Side-chain swaps in a minibinder against an ISP3 C-terminal domain-containing protein

The starting design was an 84-residue minibinder that laid two helices against its target, an ISP3 C-terminal domain-containing protein from Piroplasmida. All complexes described here were modeled, and every binding outcome is a prediction rather than a measurement.

Target sequence: MSVKTSFNNFFGLFNSCCAHGNSTKQETFDEDLEEQNFKEKLQDYLDVIVLLEDGTKLSCTLHVNCETSLVRIACDKQVREIDFASVKKILHTKDELSRIQTTGNSMNYNTTVAFHLLENGNCIPVSFSNTREKRMFLNILSPFIPT

Starting design: SRERRRRERERERREEIIKVAVNLLRRLREARRENEGDPEEERRLDEAERVAREHFVRAMRKYGMPEEDAAALFDRIYREVMSQ

This is the structural model for those sequences.
């Protein structure tokens, strides 16, 4: 077994064969760069909305540290740290999210994920600013937590 | 070629999954040592270890490792980390 990691190769430039070297390939590089920038933002702080069961929306910050395998959610003066191994699944489809009890039908399924925790089966719905953030979040976390 | 790039990406993802698993297990080992003699915490840590194994095997299979090989690899990593 090899434990050797090629971390730079994973996040380095993928030298795609450009049939023409024009805007289509540039858009692909911009999307990869955008995802890398988003991953760095996740390591610092990302502004998110946490949706409570009573329909309340809390402005929180989200931090993901892959080195310590921790998700941190900070809302006001409360901080909750969640191990990757404490998350059964990250719910993200309309079918999955529609089963979460919340008052007022305020959930935007296109921008929301939910951490389905092992403890008591609790879910923490988290809403991103847009669908691209949700997609990039899922791409970044899927190697570590079932989606 | 595209196939070569795909295999390289899968290999890189598997290596990242291994690194994350090692780091997670080290933290669980430390938590177990800090909470020795607390039955509730010991049960919680046992469950976390089972979930970590399940996540690892599923992820490694997604990126091209047979399930039995992924399980054997996790069990070897577990033994090495916990013996430190």
């Amino acid at each position: 077994m090899s434990v050797k990691t090629s971390f730079n190769n994973f996040f380095g430039l993928f030298n795609s064969c450009c049939a023409h070297g024009n805007s289509t390939k540039q858009e692909t590089f911009d999307e990869d760069l955008e995802e890398q920038n988003f991953k760095e933002k996740l390591q610092d702080y990302l502004d998110v909305i946490v949706l409570l069961e009573d329909g309340t929306k809390l402005s929180c910050t989200l931090h993901v540290n892959c080195e310590t395998s921790l998700v941190r959610i900070a809302c006001d003066k409360q901080v909750r740290e969640i191990d990757f191994a404490s998350v059964k699944k990250i719910l993200h489809t309309k079918d999955e999210l529609s089963r979460i009890q919340t008052t007022g039908n305020s959930m935007n399924y296109n921008t929301t994920v939910a951490f389905h925790l092992l403890e008591n089966g609790n879910c923490i719905p988290v809403s991103f600013s847009n669908t691209r953030e949700k997609r990039m979040f899922l791409n970044i976390l899927s190697p570590f937590i079932p989606t | 070629s595209r196939e070569r790039r795909r295999r390289e990406r899968e290999r890189e993802r598997r290596e990242e999954i291994i690194k994350v698993a090692v780091n997670l297990l080290r933290r669980l080992r430390e938590a177990r040592r800090e909470n020795e003699g607390d039955p509730e915490e010991e049960r919680r840590l046992d469950e976390a270890e089972r979930v970590a194994r399940e996540h690892f095997v599923r992820a490694m299979r997604k990126y091209g490792m047979p399930e039995e090989d992924a399980a054997a690899l996790f069990d070897r990593i577990y033994r090495e980390v916990m013996s430190q």

On the binder's first helix, Glu16, Ile17 and Val20 lay over a hydrophobic patch formed by target Phe84, Pro143 and Phe144, with Glu16 also making a salt bridge to target Lys39. Binder Asn23, Leu24 and Arg27 followed the target from Glu67 to Leu70. On the second helix, Val51 rested on target Ala85 and Leu118, while His55, Arg58 and Ala59 met the target's C-terminal stretch. Each candidate carried swaps in the binder and was compared with the working design, the best one up to that point.

The first candidate changed valine 20 to isoleucine, arginine 27 to phenylalanine and alanine 59 to isoleucine. Val20 had rested on target Phe84 and Phe144, and Ala59 on target Pro143. Arg27 had touched target Leu70, hydrogen-bonded to the backbone of Thr68 and Ser69, and formed a salt bridge with Asp83. The variant was predicted to bind far worse, with no reliable placement. Phenylalanine cannot make arginine's polar bonds, and either isoleucine may have added crowding.

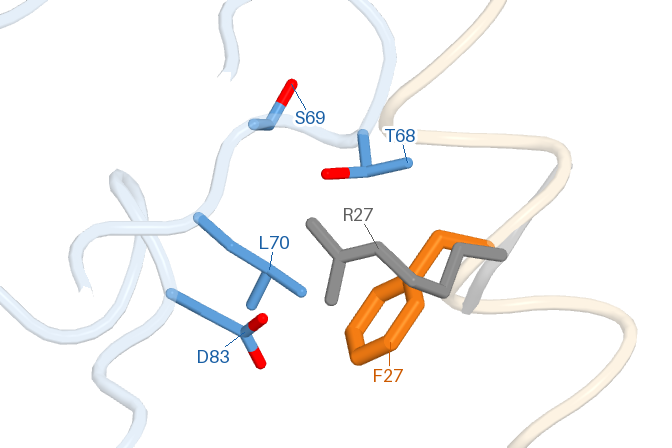
Arginine 27 to phenylalanine, overlaid on the earlier pose near target Thr68, Ser69, Leu70 and Asp83, with the old side chain gray, the new one orange and target residues blue. Dashes in these pictures mark polar contacts in a single prediction; only those that persist from model to model count as bonds in the text.

Next came arginine 5 to valine, glutamate 15 to tyrosine and valine 20 to tyrosine. Arg5 had no lasting contact, Glu15 grazed target Lys4, and Val20 sat on the target's phenylalanine pair. Introduced into this binder, the swaps were a predicted setback. The binding mode was uncertain, perhaps because a tyrosine ring did not fit the space Val20 had filled.

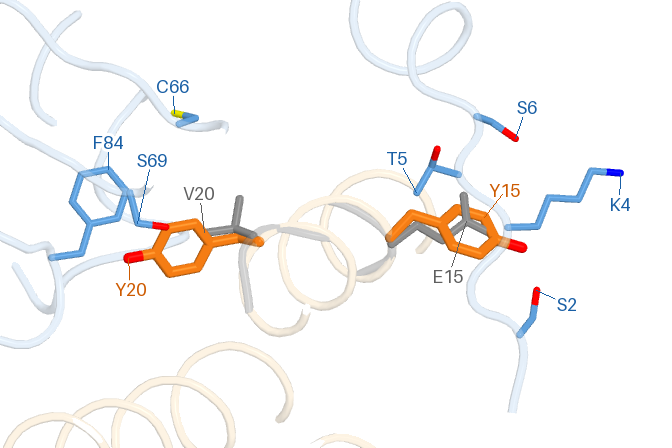
Valine 20 to tyrosine and glutamate 15 to tyrosine, overlaid on the earlier pose near target Lys4, Cys66, Ser69 and Phe84.

Glutamate 15 to glutamine was paired with alanine 52 to leucine. The old residues only brushed target Lys4 and Ala85, respectively. These swaps were expected to lower affinity sharply, and no dependable complex emerged. Such light contacts do not explain the loss, although leucine may have lacked room.

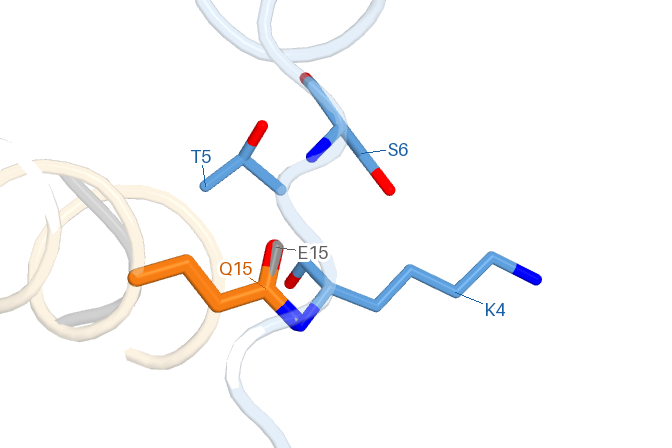
Glutamate 15 to glutamine, overlaid on the earlier pose beside target Lys4, Thr5 and Ser6.

Another candidate combined glutamate 15 to tyrosine, near target Lys4, with alanine 59 to glycine, where the methyl group had lain on target Pro143. It was predicted to bind far better and became the working design. Tyr15 made no lasting contact and Gly59 only skimmed Pro143, but the binder shifted so that its Ile17 reached target Phe144 and its Lys62 hydrogen-bonded to target Ser142. Removing the methyl may have let the helix settle closer, though neither swap was tested alone.

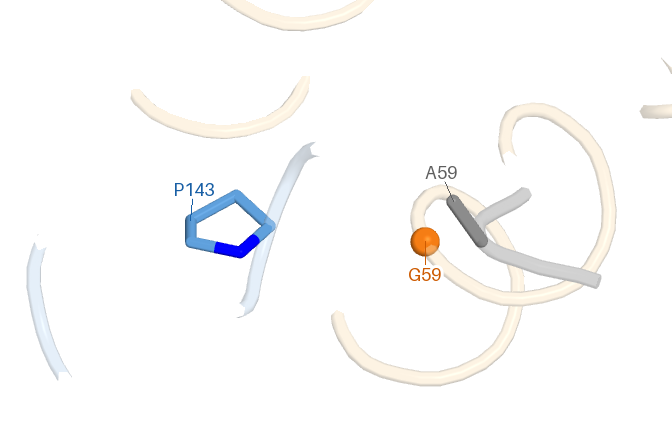
Alanine 59 to glycine beside target Pro143.

Asparagine 23 to glycine, leucine 24 to glutamine and lysine 62 to arginine followed. Asn23 had lain against target Glu67 and bonded to its backbone, Leu24 had covered target Ser69 and Ala85, and Lys62 had bonded to target Ser142. Together the swaps were a setback for predicted binding. Gly23 lost contact and Gln24 kept only Ser69, while Arg62 bonded to both the side chain and backbone of Ser142. As the pose moved, binder Arg27 gained a hydrogen bond to Ser69 and the Val20 backbone lost one. In this setting the losses apparently outweighed the gains.

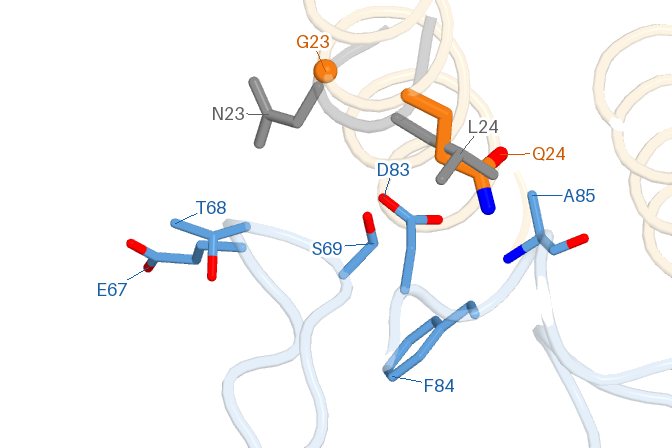
Leucine 24 to glutamine and asparagine 23 to glycine near target Glu67, Ser69 and Ala85.

Valine 20 to isoleucine was then combined with asparagine 23 to tyrosine. In the working design, Val20 nestled among target Cys66, Phe84 and Phe144 and bonded to Ser69 through its backbone, while Asn23 held target Glu67. The pair was expected to reduce affinity greatly and gave no trustworthy pose. Both replacements were larger, which suggested limited space along this face of the helix.

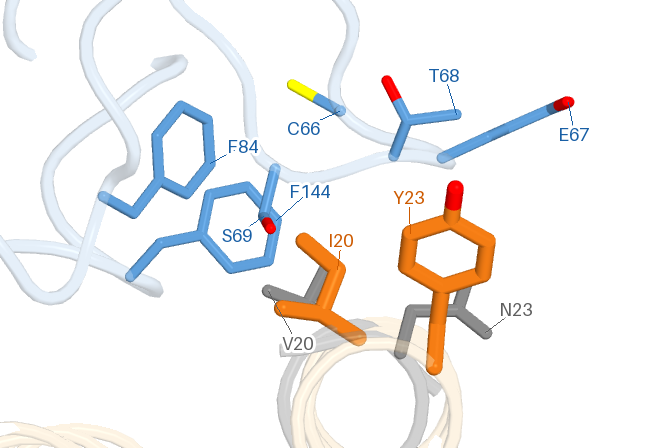
Valine 20 to isoleucine and asparagine 23 to tyrosine near target Cys66, Glu67, Phe84 and Phe144.

The next swaps were lysine 19 to arginine, leucine 24 to methionine and histidine 55 to methionine. Lys19 had no regular partner, Leu24 touched target Ser69 and Ala85, and His55 lay on target Pro146 while hydrogen-bonding to the Val87 backbone. The variant bound far worse in the prediction and could not be placed with confidence. Methionine lacks histidine's ring nitrogens, so loss of the backbone bond was a plausible contributor.

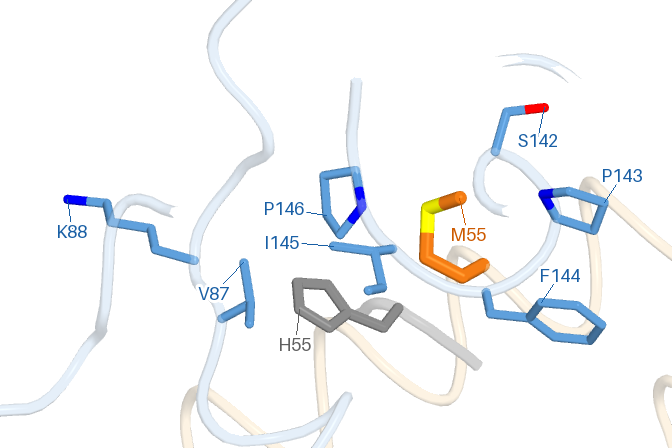
Histidine 55 to methionine near target Val87, Phe144 and Pro146.

Arginine 44 to glutamine, at a position without stable target contact, accompanied histidine 55 to glutamine, at the contact with target Val87 and Pro146. In this binder they were a large predicted setback, leaving the pose unresolved. Glutamine can form hydrogen bonds, so the result hinted that the shape of the histidine ring also mattered, although an indirect role for Arg44 remained possible.

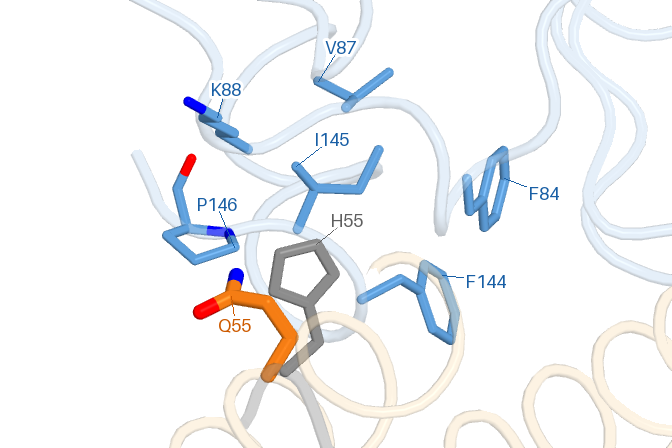
Histidine 55 to glutamine, overlaid on the earlier pose near target Val87 and Pro146.

Arginine 5 to lysine was tried with alanine 48 to proline. Arg5 had no steady partner, and Ala48 grazed target Ala85. The swaps were expected to leave affinity about the same and were not kept. Lys5 brushed target Ser23, and Pro48 brushed target Ala85 and Leu118, contacts probably too light to matter.

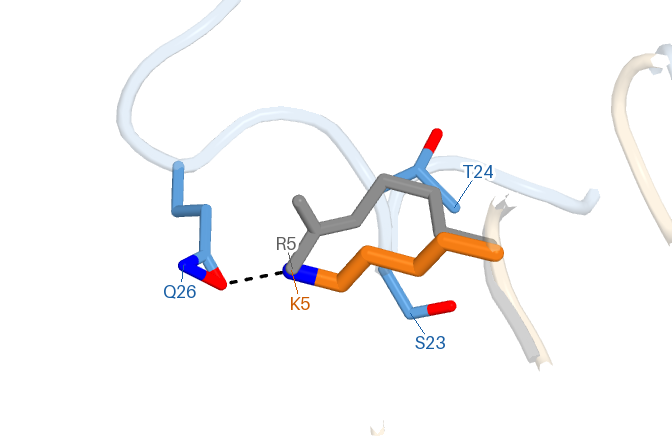
Arginine 5 to lysine near target Ser23, Thr24 and Gln26, with the old binder overlaid on the new pose.

Histidine 55 to leucine came with arginine 58 to glutamate. Both old residues lay on target Pro146, and they bonded to the target backbone at Val87 and Ser142, respectively. This variant was predicted to bind worse. It took a different pose, with Leu55 on target Phe7 and Phe10 and Glu58 out of contact. Neither new side chain could donate a hydrogen bond to a backbone carbonyl, which may have released the helix from its site.

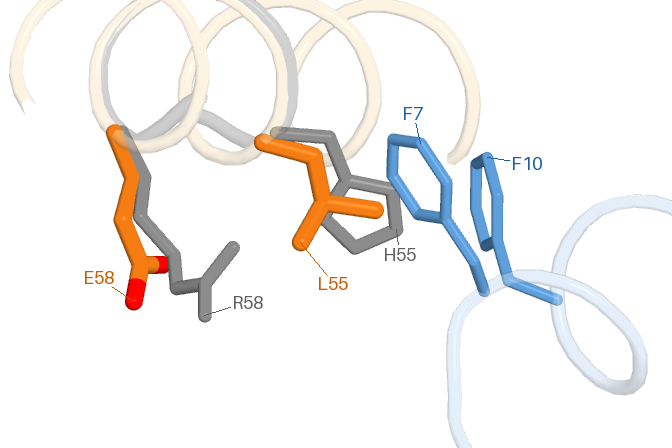
Histidine 55 to leucine and arginine 58 to glutamate, with target Phe7 and Phe10 drawn and the old binder overlaid on the new pose.

Asparagine 23 to glycine returned, now with leucine 28 to tyrosine. Asn23 had held target Glu67, whereas Leu28 had made no consistent contact. The pair was a predicted improvement and entered the working design. Tyr28 lay against target Asp83 and hydrogen-bonded to it, while Gly23 grazed target Glu67 and Ser69. In the shifted pose, binder Leu24 traded target Ala85 for Asp83, and Val20 left target Cys66. Tyrosine's reach and hydroxyl group suit an exposed carboxylate and may have more than offset the lost asparagine bond.

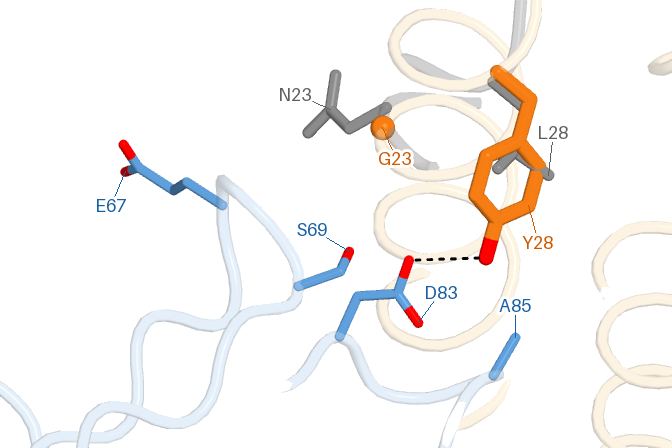
Asparagine 23 to glycine and leucine 28 to tyrosine near target Glu67, Ser69 and Asp83, with the old binder overlaid on the new pose.

Arginine 58 to glutamate was next paired with tyrosine 63 to arginine. Arg58 had engaged target Ser142 and Pro146, and Tyr63 had rested on target Pro143. The swaps were expected to lower affinity substantially. Glu58 lost contact, Arg63 only skimmed Pro143, and binder Lys62 lost its bond to Ser142, although Val20 regained target Cys66. This stretch of the target appeared to prefer hydrogen-bond donors at its serine and a ring against its proline.

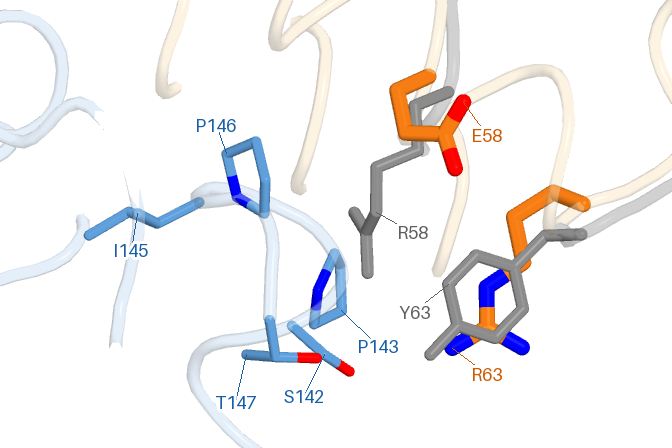
Arginine 58 to glutamate and tyrosine 63 to arginine near target Ser142, Pro143 and Pro146.

Leucine 24 to glutamine and lysine 62 to arginine were then joined by alanine 48 to leucine. Leu24 had touched target Ser69 and Asp83, Lys62 had bonded to target Ser142, and Ala48 had grazed target Ala85. The variant was predicted to bind better and became the working design. Leu48 covered Ala85 and Ser86, Arg62 added a bond to the Ser142 backbone, Gln24 kept Ser69, and a shift returned binder Val20 to target Cys66. Gln24, Arg62 and the inherited Gly23 had fared worse together earlier, suggesting that their value depended on the added packing of Leu48, Tyr28 or both.

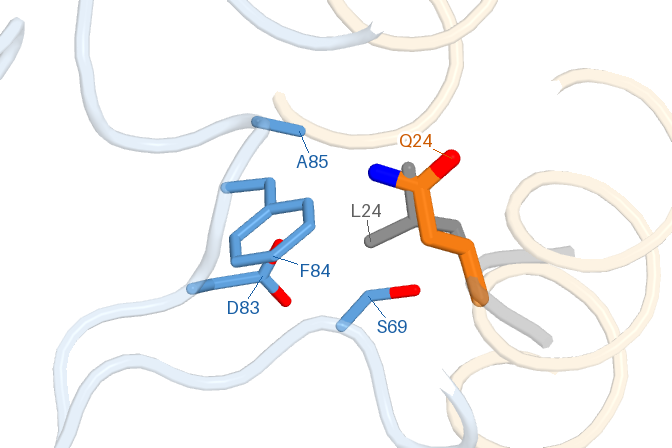
Leucine 24 to glutamine near target Ser69, Asp83, Phe84 and Ala85.

A further candidate carried isoleucine 17 to aspartate, histidine 55 to glutamine and tyrosine 63 to serine. Ile17 had covered target Pro143 and Phe144, His55 had held target Val87 and Pro146, and Tyr63 had lain on Pro143. The set was a severe setback for modeled binding, with no credible pose. It probably stripped nonpolar cover from the proline and phenylalanine while placing a charge beside them.

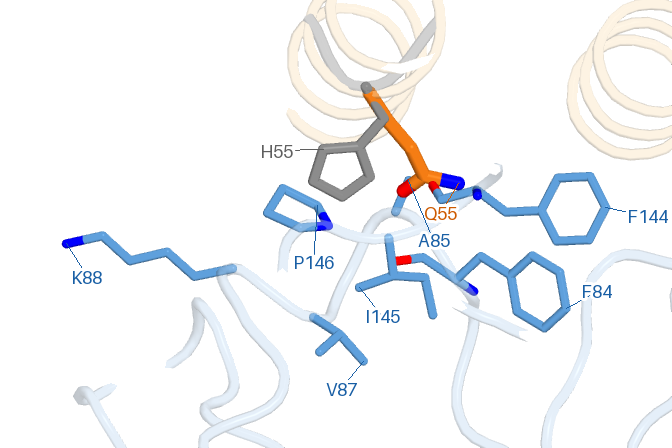
Histidine 55 to glutamine, overlaid on the earlier pose near target Val87, Phe144 and Pro146.

Isoleucine 17 to valine, valine 20 to alanine and glutamine 24 to glutamate all altered the first helix. Ile17 and Val20 had filled the target's hydrophobic patch, and Gln24 had touched target Ser69. The swaps were expected to weaken binding greatly. The binder adopted another pose in which none of the new residues held a contact. The smaller side chains likely underfilled the patch, and target Asp83 may have repelled the glutamate.

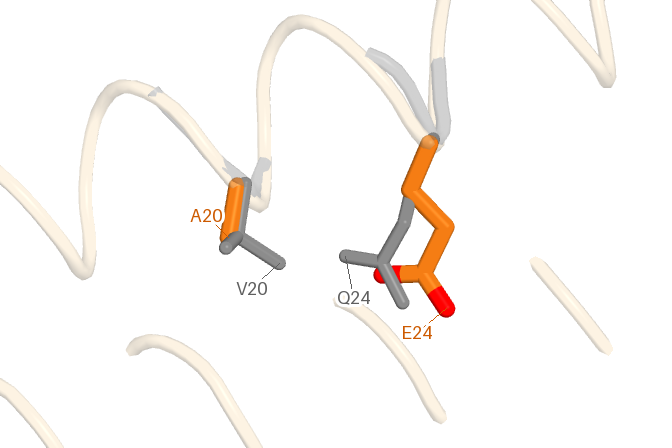
Valine 20 to alanine and glutamine 24 to glutamate, with the old binder overlaid on the new pose and no target residue close enough to draw.

Isoleucine 17 to leucine was combined with leucine 48 to alanine. Ile17 had spanned target Pro143 and Phe144, and Leu48 had covered target Ala85 and Ser86. The variant was predicted to bind worse. Leu17 kept only Phe144, Ala48 merely brushed target Asp83 and Ala85, and the shifted binder lost the bond from His55 to target Val87. Thinner packing on both helices seemed to loosen the fit.

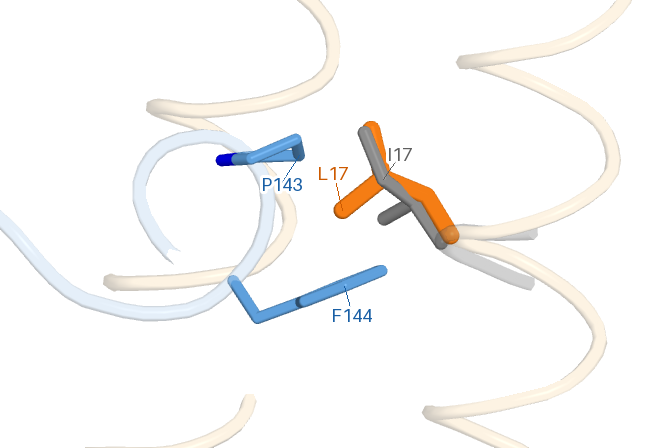
Isoleucine 17 to leucine beside target Pro143 and Phe144.

Leucine 48 to tyrosine, valine 51 to threonine and tyrosine 63 to valine were made together. Leu48 had rested on target Ala85 and Ser86, Val51 on Ala85 and Leu118, and Tyr63 on Pro143. They amounted to a large predicted setback. Tyr48 touched Ala85 and bonded to target Asp83, Thr51 kept valine's partners, and Val63 lost contact. The pose shifted, giving binder Arg27, Glu47 and His55 new contacts but pulling Val20 from target Cys66 and Ser69, and Arg27 from target Leu70. The new bonds apparently did not repay the lost packing, and threonine's hydroxyl may have suited its nonpolar neighbors poorly.

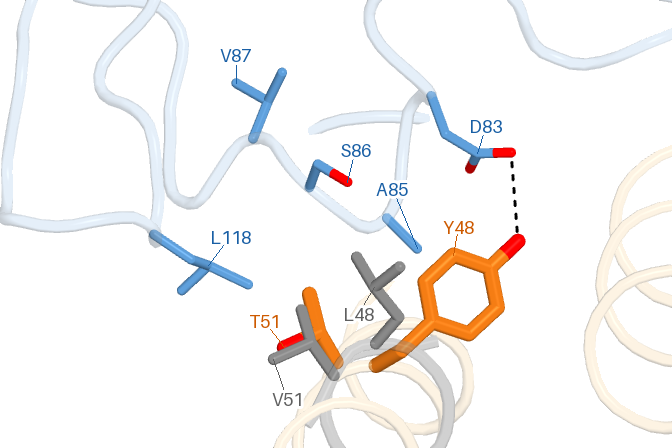
Leucine 48 to tyrosine and valine 51 to threonine near target Asp83, Ala85, Ser86 and Leu118.

Valine 20 to aspartate was paired with histidine 55 to leucine. Val20 had sat among target Cys66, Phe84 and Phe144, and His55 had held target Val87 and Pro146. The swaps were expected to lower affinity steeply, and no convincing complex formed. Burying a charge against phenylalanines while removing a bond to the target backbone probably undermined both helices.

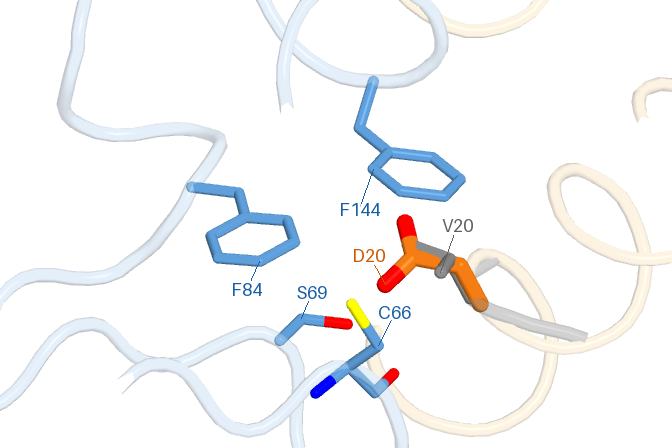
Valine 20 to aspartate, overlaid on the earlier pose near target Cys66, Ser69, Phe84 and Phe144.

The best design overall was the working design carrying Tyr15, Gly23, Gln24, Tyr28, Leu48, Gly59 and Arg62. It was predicted to bind far better than the starting design, with a confidently modeled interface.

Final design: SRERRRRERERERRYEIIKVAVGQLRRYREARRENEGDPEEERRLDELERVAREHFVRGMRRYGMPEEDAAALFDRIYREVMSQ

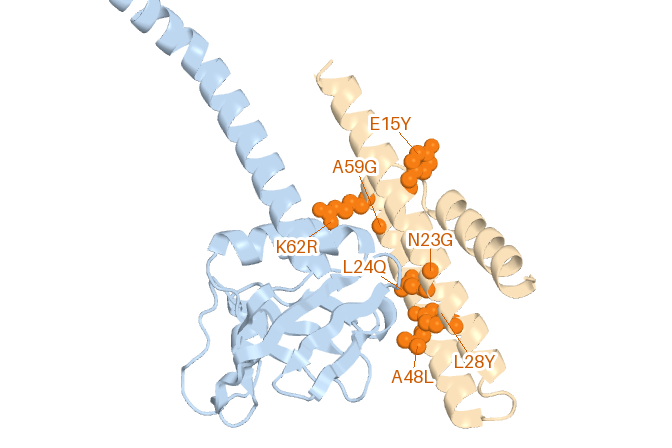
The whole final complex, with the target pale blue, the binder pale orange and side chains that differ from the start shown as orange spheres.

Because swaps always came in groups, preferences at single positions remained inferences. The predictions favored closely fitted aliphatic side chains on the target's nonpolar surfaces: binder Ile17 and Val20 on the patch around Phe84, Pro143 and Phe144, and Leu48 and Val51 around Ala85 and Leu118. Binder Tyr63 supplied a ring against target Pro143, and glycine at position 59 accompanied the largest gain. Around this packing, the predictions favored hydrogen-bond donors: binder His55 for the target Val87 backbone, Arg58 and Arg62 for target Ser142, and Arg27 and Tyr28 for target Asp83, with Arg27 also holding the target backbone at Thr68 and Ser69. Binder Glu16 kept its salt bridge to target Lys39. They disfavored every tested replacement of binder Val20 or His55, acidic residues at binder positions 17, 20, 24 and 58, and new polar bonds gained at the expense of established packing.